The starting design was a 67-residue minibinder directed against a dipeptidase from Endopterygota. All structures and binding outcomes described here were predicted computationally, not measured.

Target sequence: MIVDLSHTSVNTAKQALNASSAPVIFSHSSAYSLCNTSRNVPDDVLRLIARNGGVIMVNFYTYHVTCNKTATIQDVINHINHIRSVAGIAHVGIGAGYDGINMTPSGLEDVSRYPYLLAELLGDPSWSESDIVALAGQNLLRVFERVEAVRDEWRRAEVPPLEDRPPPLHNPCSTLYS

Starting binder sequence: DIFDFFSRSSSPLARLAKILFRLYQEAMKQAAKAKSEKGRIRSFQFAEEFAEMLKPLLEELDEEEDS

The predicted pose of the binder on its target:
């Protein structure tokens, strides 16, 4: 099971990121620097995601994107660019975390609308095709593949018949999202 | 054949469709290699998401071909 830190306090998220041997996910979080809600992720945590090898999937929920009841595709792009600049291109993503939101920016109502967002980025000379591949899905696929590999390594090293313990850093937050 | 179609065009739509088709293939490969049932199902769900992104692009590319 992958550790998902979206919905966790900053202190809990830092503890999990510092102690985790596997990459973690923020399945639906946005940048605190652009919208200062407690649900969003501050820059120091974004840097810890990069060190952990994890990924943050940008939250499209309007109130977390703009701190207002309206948002546009450009407002989402602003969050993507901020996270890219702080954590790096390998640690930002979109998609997979659409579940559980009921208010989205105009033009991003469901996953079939993601090509319009990607097309805007493809037109930006600072975004290469490889950057768009990373954002659109490759970062997420990498994290899930790595989590599977870490679980296999742990299982092969496990000495029967020991009592199973979750890694200490995963306990309070690791059961939230699957 | 859809890959040959994308290879013949250098339009921005075709470039994006190639990216999404590549991601679809990577997700399907990851599903085939998955060690757990949950991991396999999730990789299939990612592949379905990439296919949903690809669908409107294919429709627009068909319109370009017909013009």
């Amino acid at each position: 099971m992958i550790v998902d830190l979206s919905h966790t306090s900053v202190n809990t998220a830092k503890q999990a990121l510092n102690a985790s041997s596997a990459p973690v996910i923020f399945s639906h979080s946005s940048a605190y620097s652009l919208c200062n809600t407690s649900r969003n992720v501050p820059d120091d945590v974004l840097r810890l995601i990069a060190r952990n090898g994890g990924v943050i999937m940008v939250n499209f929920y309007t109130y977390h994107v703009t701190c207002n009841k309206t948002a546009t595709i450009q407002d989402v792009i602003n969050h993507i660019n901020h996270i890219r600049s702080v954590a790096g291109i390998a640690h930002v993503g979109i998609g997979a975390g659409y579940d559980g939101i009921n208010m989205t920016p105009s033009g991003l109502e469901d996953v079939s609308r993601y090509p319009y967002l990607l097309a805007e980025l493809l037109g930006d000379p600072s975004w290469s095709e490889s950057d768009i591949v990373a954002l659109a899905g490759q970062n997420l696929l990498r994290v899930f593949e790595r989590v599977e590999a870490v679980r296999d390594e742990w299982r092969r090293a496990e000495v029967p018949p020991l009592e199973d313990r979750p890694p200490p850093l995963h306990n309070p937050c690791s059961t939230l999202y699957s | 054949d859809i890959f040959d179609f994308f290879s013949r065009s250098s339009s921005p739509l075709a470039r994006l469709a190639k990216i999404l088709f590549r991601l679809y293939q990577e997700a399907m490969k990851q599903a085939a290699k998955a060690k757990s049932e949950k991991g396999r199902i999730r990789s299939f769900q990612f592949a379905e998401e990439f296919a949903e992104m690809l669908k409107p692009l294919l429709e627009e590319l068909d319109e370009e071909e017909d013009s």

The binder rested on the target through its second and third helices. From helix 2, Leu16, Ile19, Leu23 and Ala27 covered a largely nonpolar stretch between target Pro115 and Leu141, while Arg15 and Lys33 formed salt bridges with target Glu129 and Glu145. Helix 3 added Arg42, Phe46, Phe50, Met53 and Leu57. Each round changed binder residues in the template, the best design up to that point.

## Round 1

Phe46 to Val with Glu52 to Ala left the modelled interface about as good as before, and the template was kept. In helix 3, Val46 still met target Leu141 and Phe144 but no longer reached Ala96 or Leu140. Binder Phe50 gained contact with target Ala136, perhaps compensating. Position 52 only grazed target Val111 in either form.

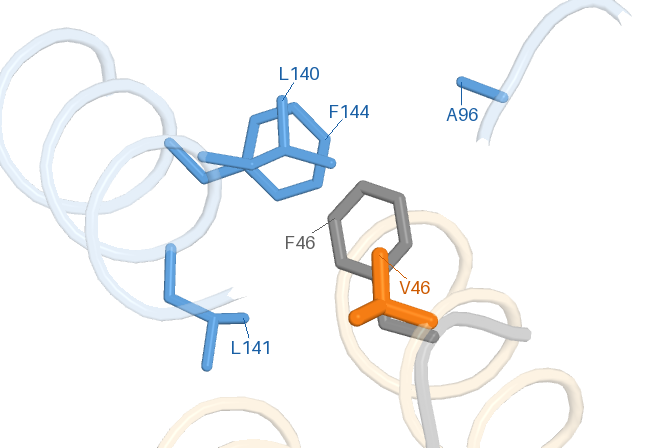
Phe46 to Val near target Ala96, Leu140, Leu141 and Phe144, with the old side chain gray, the new one orange and target residues blue. These views use one predicted model apiece and draw its polar contacts as dashes; the discussion ignores those that don't recur across predictions.

## Round 2

With Leu16 to Val and Leu23 to Tyr, the modelled interface deteriorated sharply, and both were discarded. Val16 lost target Leu122. Tyr23 gave up target Ala136 and Gly137, lying against Val133 and Gln138 instead. Further along helix 2, Glu26 and Gln30 lost their hydrogen bonds to the target, suggesting that the bulky ring displaced the helix.

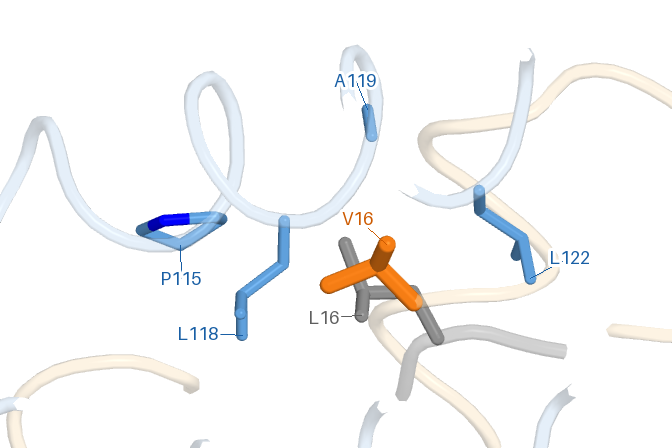
Leu16 to Val beside target Pro115, Leu118, Ala119 and Leu122.

## Round 3

Arg15 to Glu and Ile19 to Leu made the binder far less likely to bind, by the model, and were dropped. The variant could not be placed reliably. Arg15 had paired with target Glu129, which a glutamate would be expected to repel. Ile19 had fitted against target Glu129, Ile132 and Val133, where leucine's different branching may also have mattered.

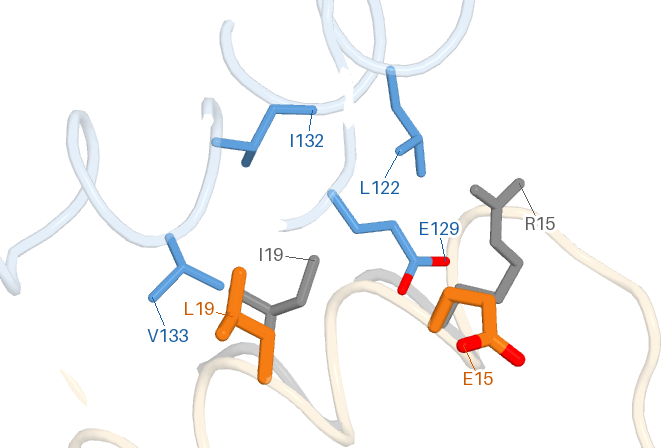
Arg15 to Glu and Ile19 to Leu, overlaid on the earlier design's pose, with target Leu122, Glu129, Ile132 and Val133.

## Round 4

Glu26 to Ser and Gln30 to Trp caused a large deterioration in the modelled interface, so the template stood. No dependable binding position emerged. In helix 2, Glu26 had hydrogen-bonded to target Gln138, and Gln30 to the backbone of target Leu141. Serine may have been too short, or tryptophan too large.

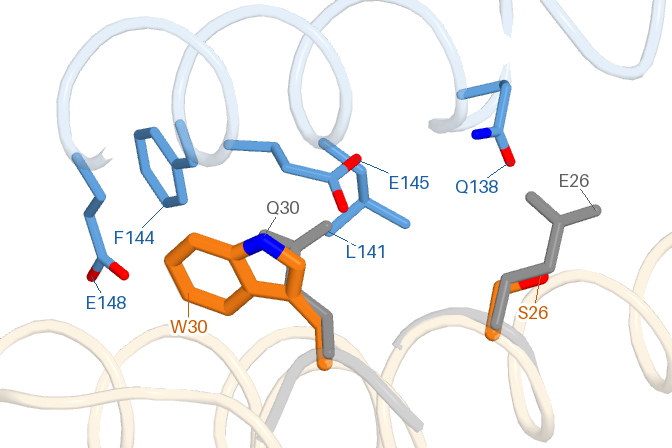
Glu26 to Ser and Gln30 to Trp with target Gln138, Leu141, Phe144, Glu145 and Glu148.

## Round 5

Leu16 to Val with Lys38 to Glu improved the modelled interface, and this variant became the template. Lys38, early in helix 3, had only brushed target Met1, whereas Glu38 formed a salt bridge with target Arg151. Val16 retained target Pro115, Leu118 and Ala119, and binder Leu13 and Glu60 gained contact with target Tyr116. Valine's presence here pointed to Tyr23 as the likelier problem in round 2.

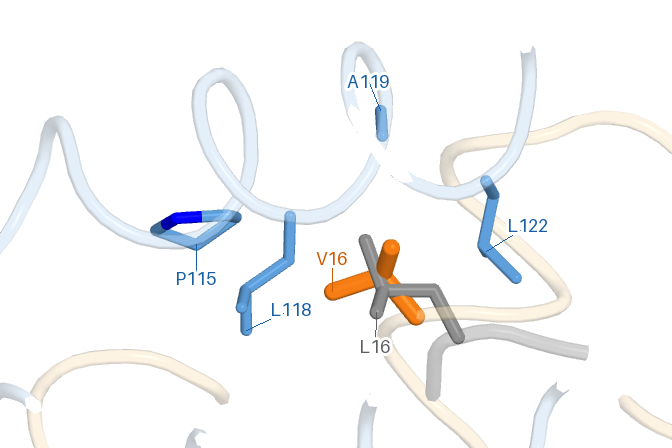
Leu16 to Val against target Pro115, Leu118, Ala119 and Leu122.

## Round 6

Gly39 to Val and Met53 to Gln made the binder more likely to bind, by the model, and both were carried forward. In helix 3, Val39 supplied a side chain against target Glu148, where glycine had made no lasting contact. Gln53 kept target Val111 and Tyr114 and added Pro115. The backbone of binder Lys35 also gained a hydrogen bond to target Glu148. Either substitution could have driven the gain.

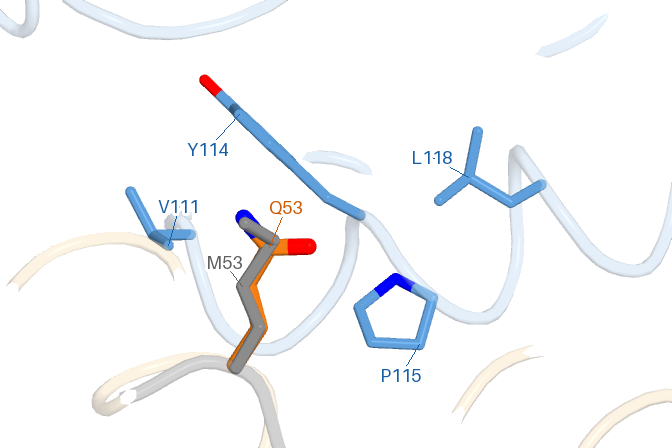
Met53 to Gln among target Val111, Tyr114, Pro115 and Leu118.

## Round 7

After Pro12 to Lys and Lys33 to Arg, the modelled interface was essentially unchanged, and neither was adopted. In helix 2, Lys12 kept target Ala119 and added Gly123, while Arg33 lost the salt bridge to target Glu145. The effects may have been small or may have cancelled.

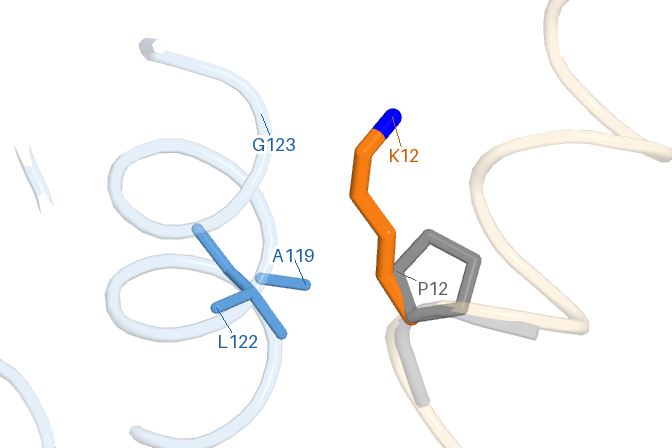
Pro12 to Lys near target Ala119, Leu122 and Gly123.

## Round 8

Lys35 to Arg and Ser36 to Asp left the predicted likelihood of binding level, and the template was retained. In the loop between the helices, Arg35 kept the salt bridge to target Asp152 and added one to Glu148. Asp36 traded serine's side-chain hydrogen bond to target Glu148 for a salt bridge with Arg151. Meanwhile, binder Lys33 lost its pairing with target Glu145.

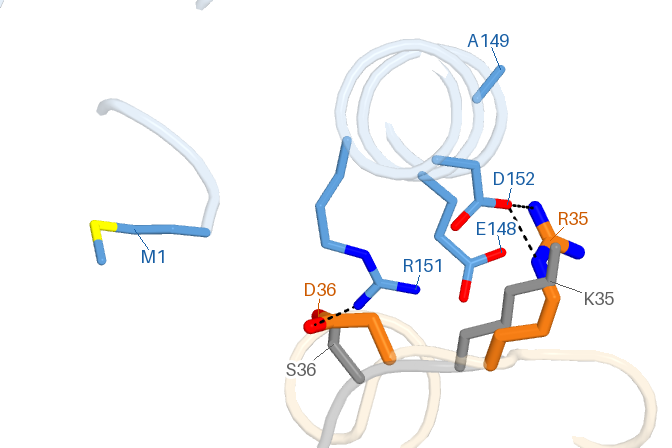
Lys35 to Arg and Ser36 to Asp with target Met1, Glu148, Ala149, Arg151 and Asp152.

## Round 9

The modelled interface deteriorated with Arg42 to Phe and Phe50 to Ser, which were rejected. Phe42 preserved the contact with target Phe144 and added Ile2, but the small, polar Ser50 no longer reached target Ala136. The distant salt bridge between binder Arg15 and target Glu129 also disappeared, suggesting a wider shift.

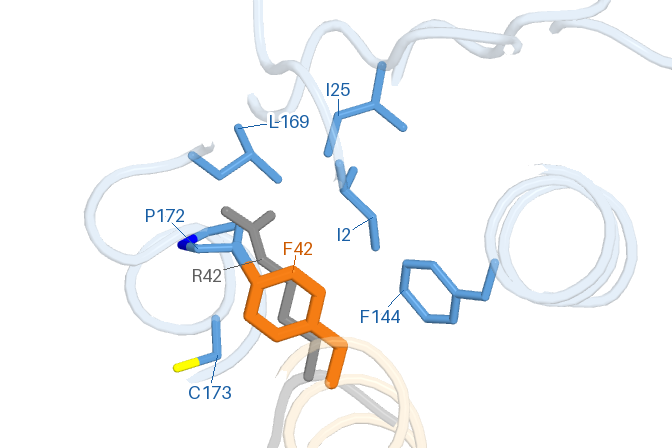
Arg42 to Phe with target Ile2, Ile25, Phe144, Leu169, Pro172 and Cys173.

## Round 10

Gln30 to Leu with Lys35 to Arg made no appreciable difference to the modelled interface and was not kept. Leu30 could not hydrogen-bond to the backbone of target Leu141, but it lay against Leu141, Phe144 and Glu145, plausibly a fair exchange. That hydrogen bond thus seemed replaceable. Arg35 again paired with target Glu148 and Asp152.

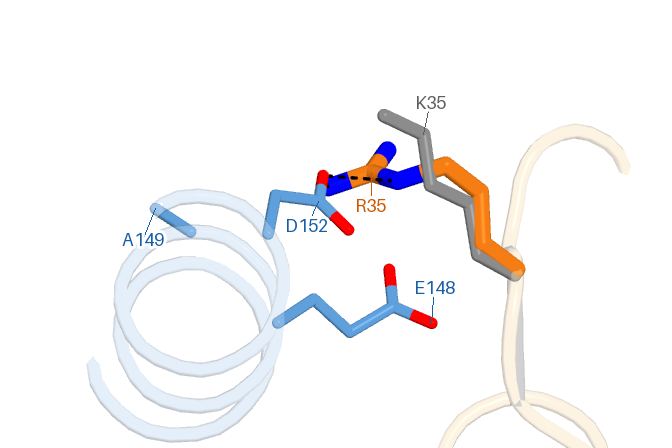
Lys35 to Arg, with the old binder overlaid on the new pose, near target Glu148, Ala149 and Asp152.

## Round 11

Ser36 to Asp and Glu60 to Val left the binder about as likely to bind, by the model, so the template remained. Asp36 again paired with target Arg151, although binder Lys35 lost its close fit against target Glu148 and Asp152. Late in helix 3, Val60 gave up the hydrogen bond to target Tyr116, with no evident net cost.

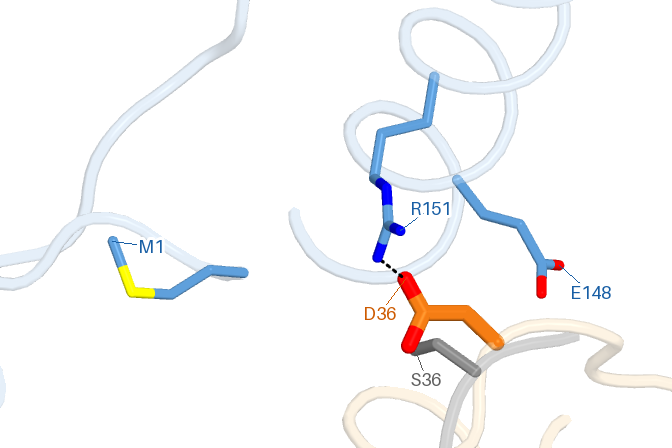
Ser36 to Asp beside target Met1, Glu148 and Arg151.

## Round 12

Arg42 to Ile with Gln53 to Met made the binder less likely to bind, by the model, and was set aside. Ile42 still met target Phe144, and Met53 still met target Val111, Tyr114 and Pro115, so their own contacts did not explain the decline. Elsewhere, binder Glu38 paired with target Arg151, while binder Leu13, Lys33 and Glu49 lost contacts.

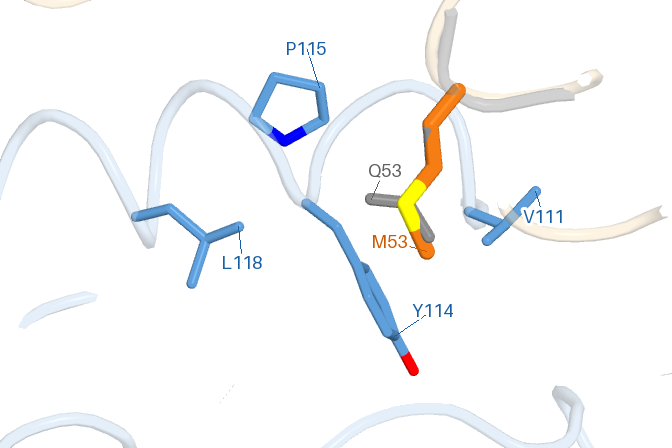
Gln53 to Met among target Val111, Tyr114, Pro115 and Leu118.

## Round 13

With Phe46 to Val and Phe50 to Met, the modelled interface held steady, and the template was unchanged. Val46 retained only target Leu141, and Met50 scarcely reached target Ala136. New contacts from binder Val39, Arg42 and Pro56 to target Phe144, Ile2 and Ser112, respectively, may have offset the missing rings.

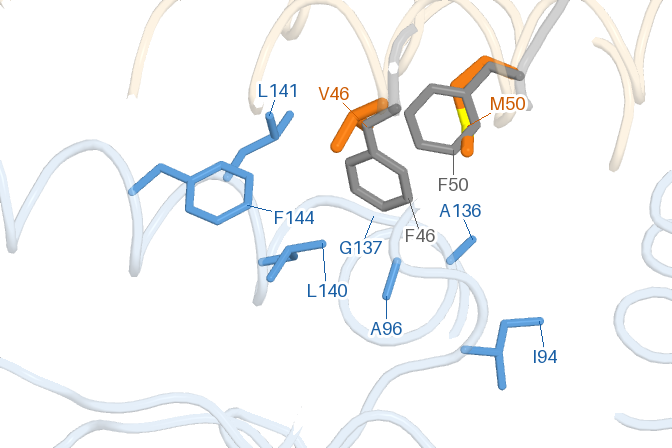
Phe46 to Val and Phe50 to Met with target Ile94, Ala96, Ala136, Gly137, Leu140, Leu141 and Phe144.

## Round 14

Lys33 to Met and Ser36 to Asp neither improved nor weakened the modelled interface, and were not retained. The uncharged Met33 lost target Glu145, while Asp36 once more paired with target Arg151. As in rounds 7 and 8, the Glu145 salt bridge appeared dispensable.

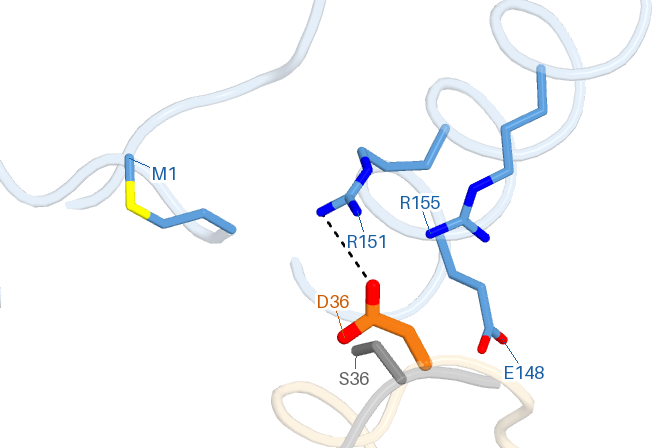
Ser36 to Asp near target Met1, Glu148, Arg151 and Arg155.

## Round 15

Ala17 to Gly and Ala34 to Ser produced a comparable modelled interface, leaving the template in place. Position 17, in helix 2, had no consistent target contact either way. The hydroxyl of Ser34, in the loop, allowed a hydrogen bond to target Glu148, but nearby binder Gln30, Lys33 and Lys35 lost contacts.

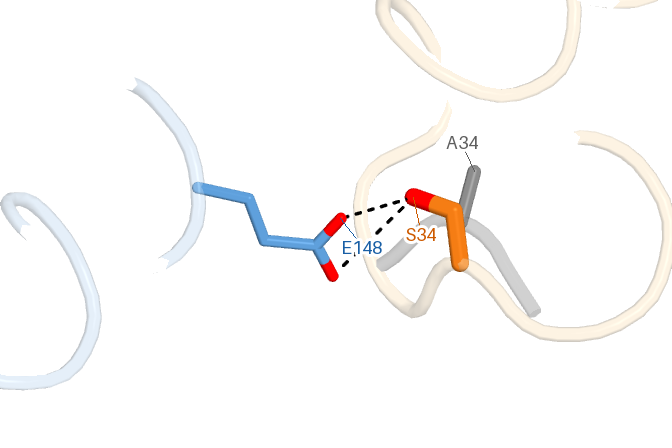
Ala34 to Ser beside target Glu148.

## The final design and the target's preferences

The best design came from round 6 and carried Leu16 to Val, Lys38 to Glu, Gly39 to Val and Met53 to Gln. By the model, it was far more likely to bind than the start, and its interface was predicted with confidence. Here Glu38 lay against target Met1 and Ile2, hydrogen-bonding to the Ile2 backbone instead of pairing with Arg151.

Final binder sequence: DIFDFFSRSSSPLARVAKILFRLYQEAMKQAAKAKSEEVRIRSFQFAEEFAEQLKPLLEELDEEEDS

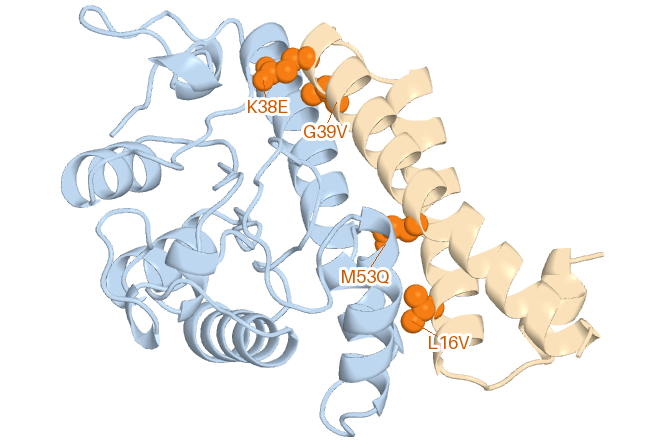
The final complex, with the target pale blue, the binder pale orange and side chains that differ from the start as orange spheres.

Because substitutions came in pairs, preferences at single positions remain inferences. The predictions favored aliphatic side chains at binder positions 16, 19 and 23, covering the target surface around Pro115, Ala119, Val133 and Ala136, with Arg15 facing target Glu129. On helix 3, they favored Glu38 near the target's N-terminus, Val39 against target Glu148, Arg42 against target Phe144 and Gln53 beside target Tyr114. Positions 46 and 50 tolerated smaller nonpolar residues, position 30 accepted leucine, and extra polar contacts from the loop brought no net predicted gain.

The predictions argued most strongly against Tyr23, Glu15 with Leu19, and Ser26 with Trp30. They also disfavored both pairs that placed a hydrophobic residue at position 42, one with Ser50 and the other with Met53.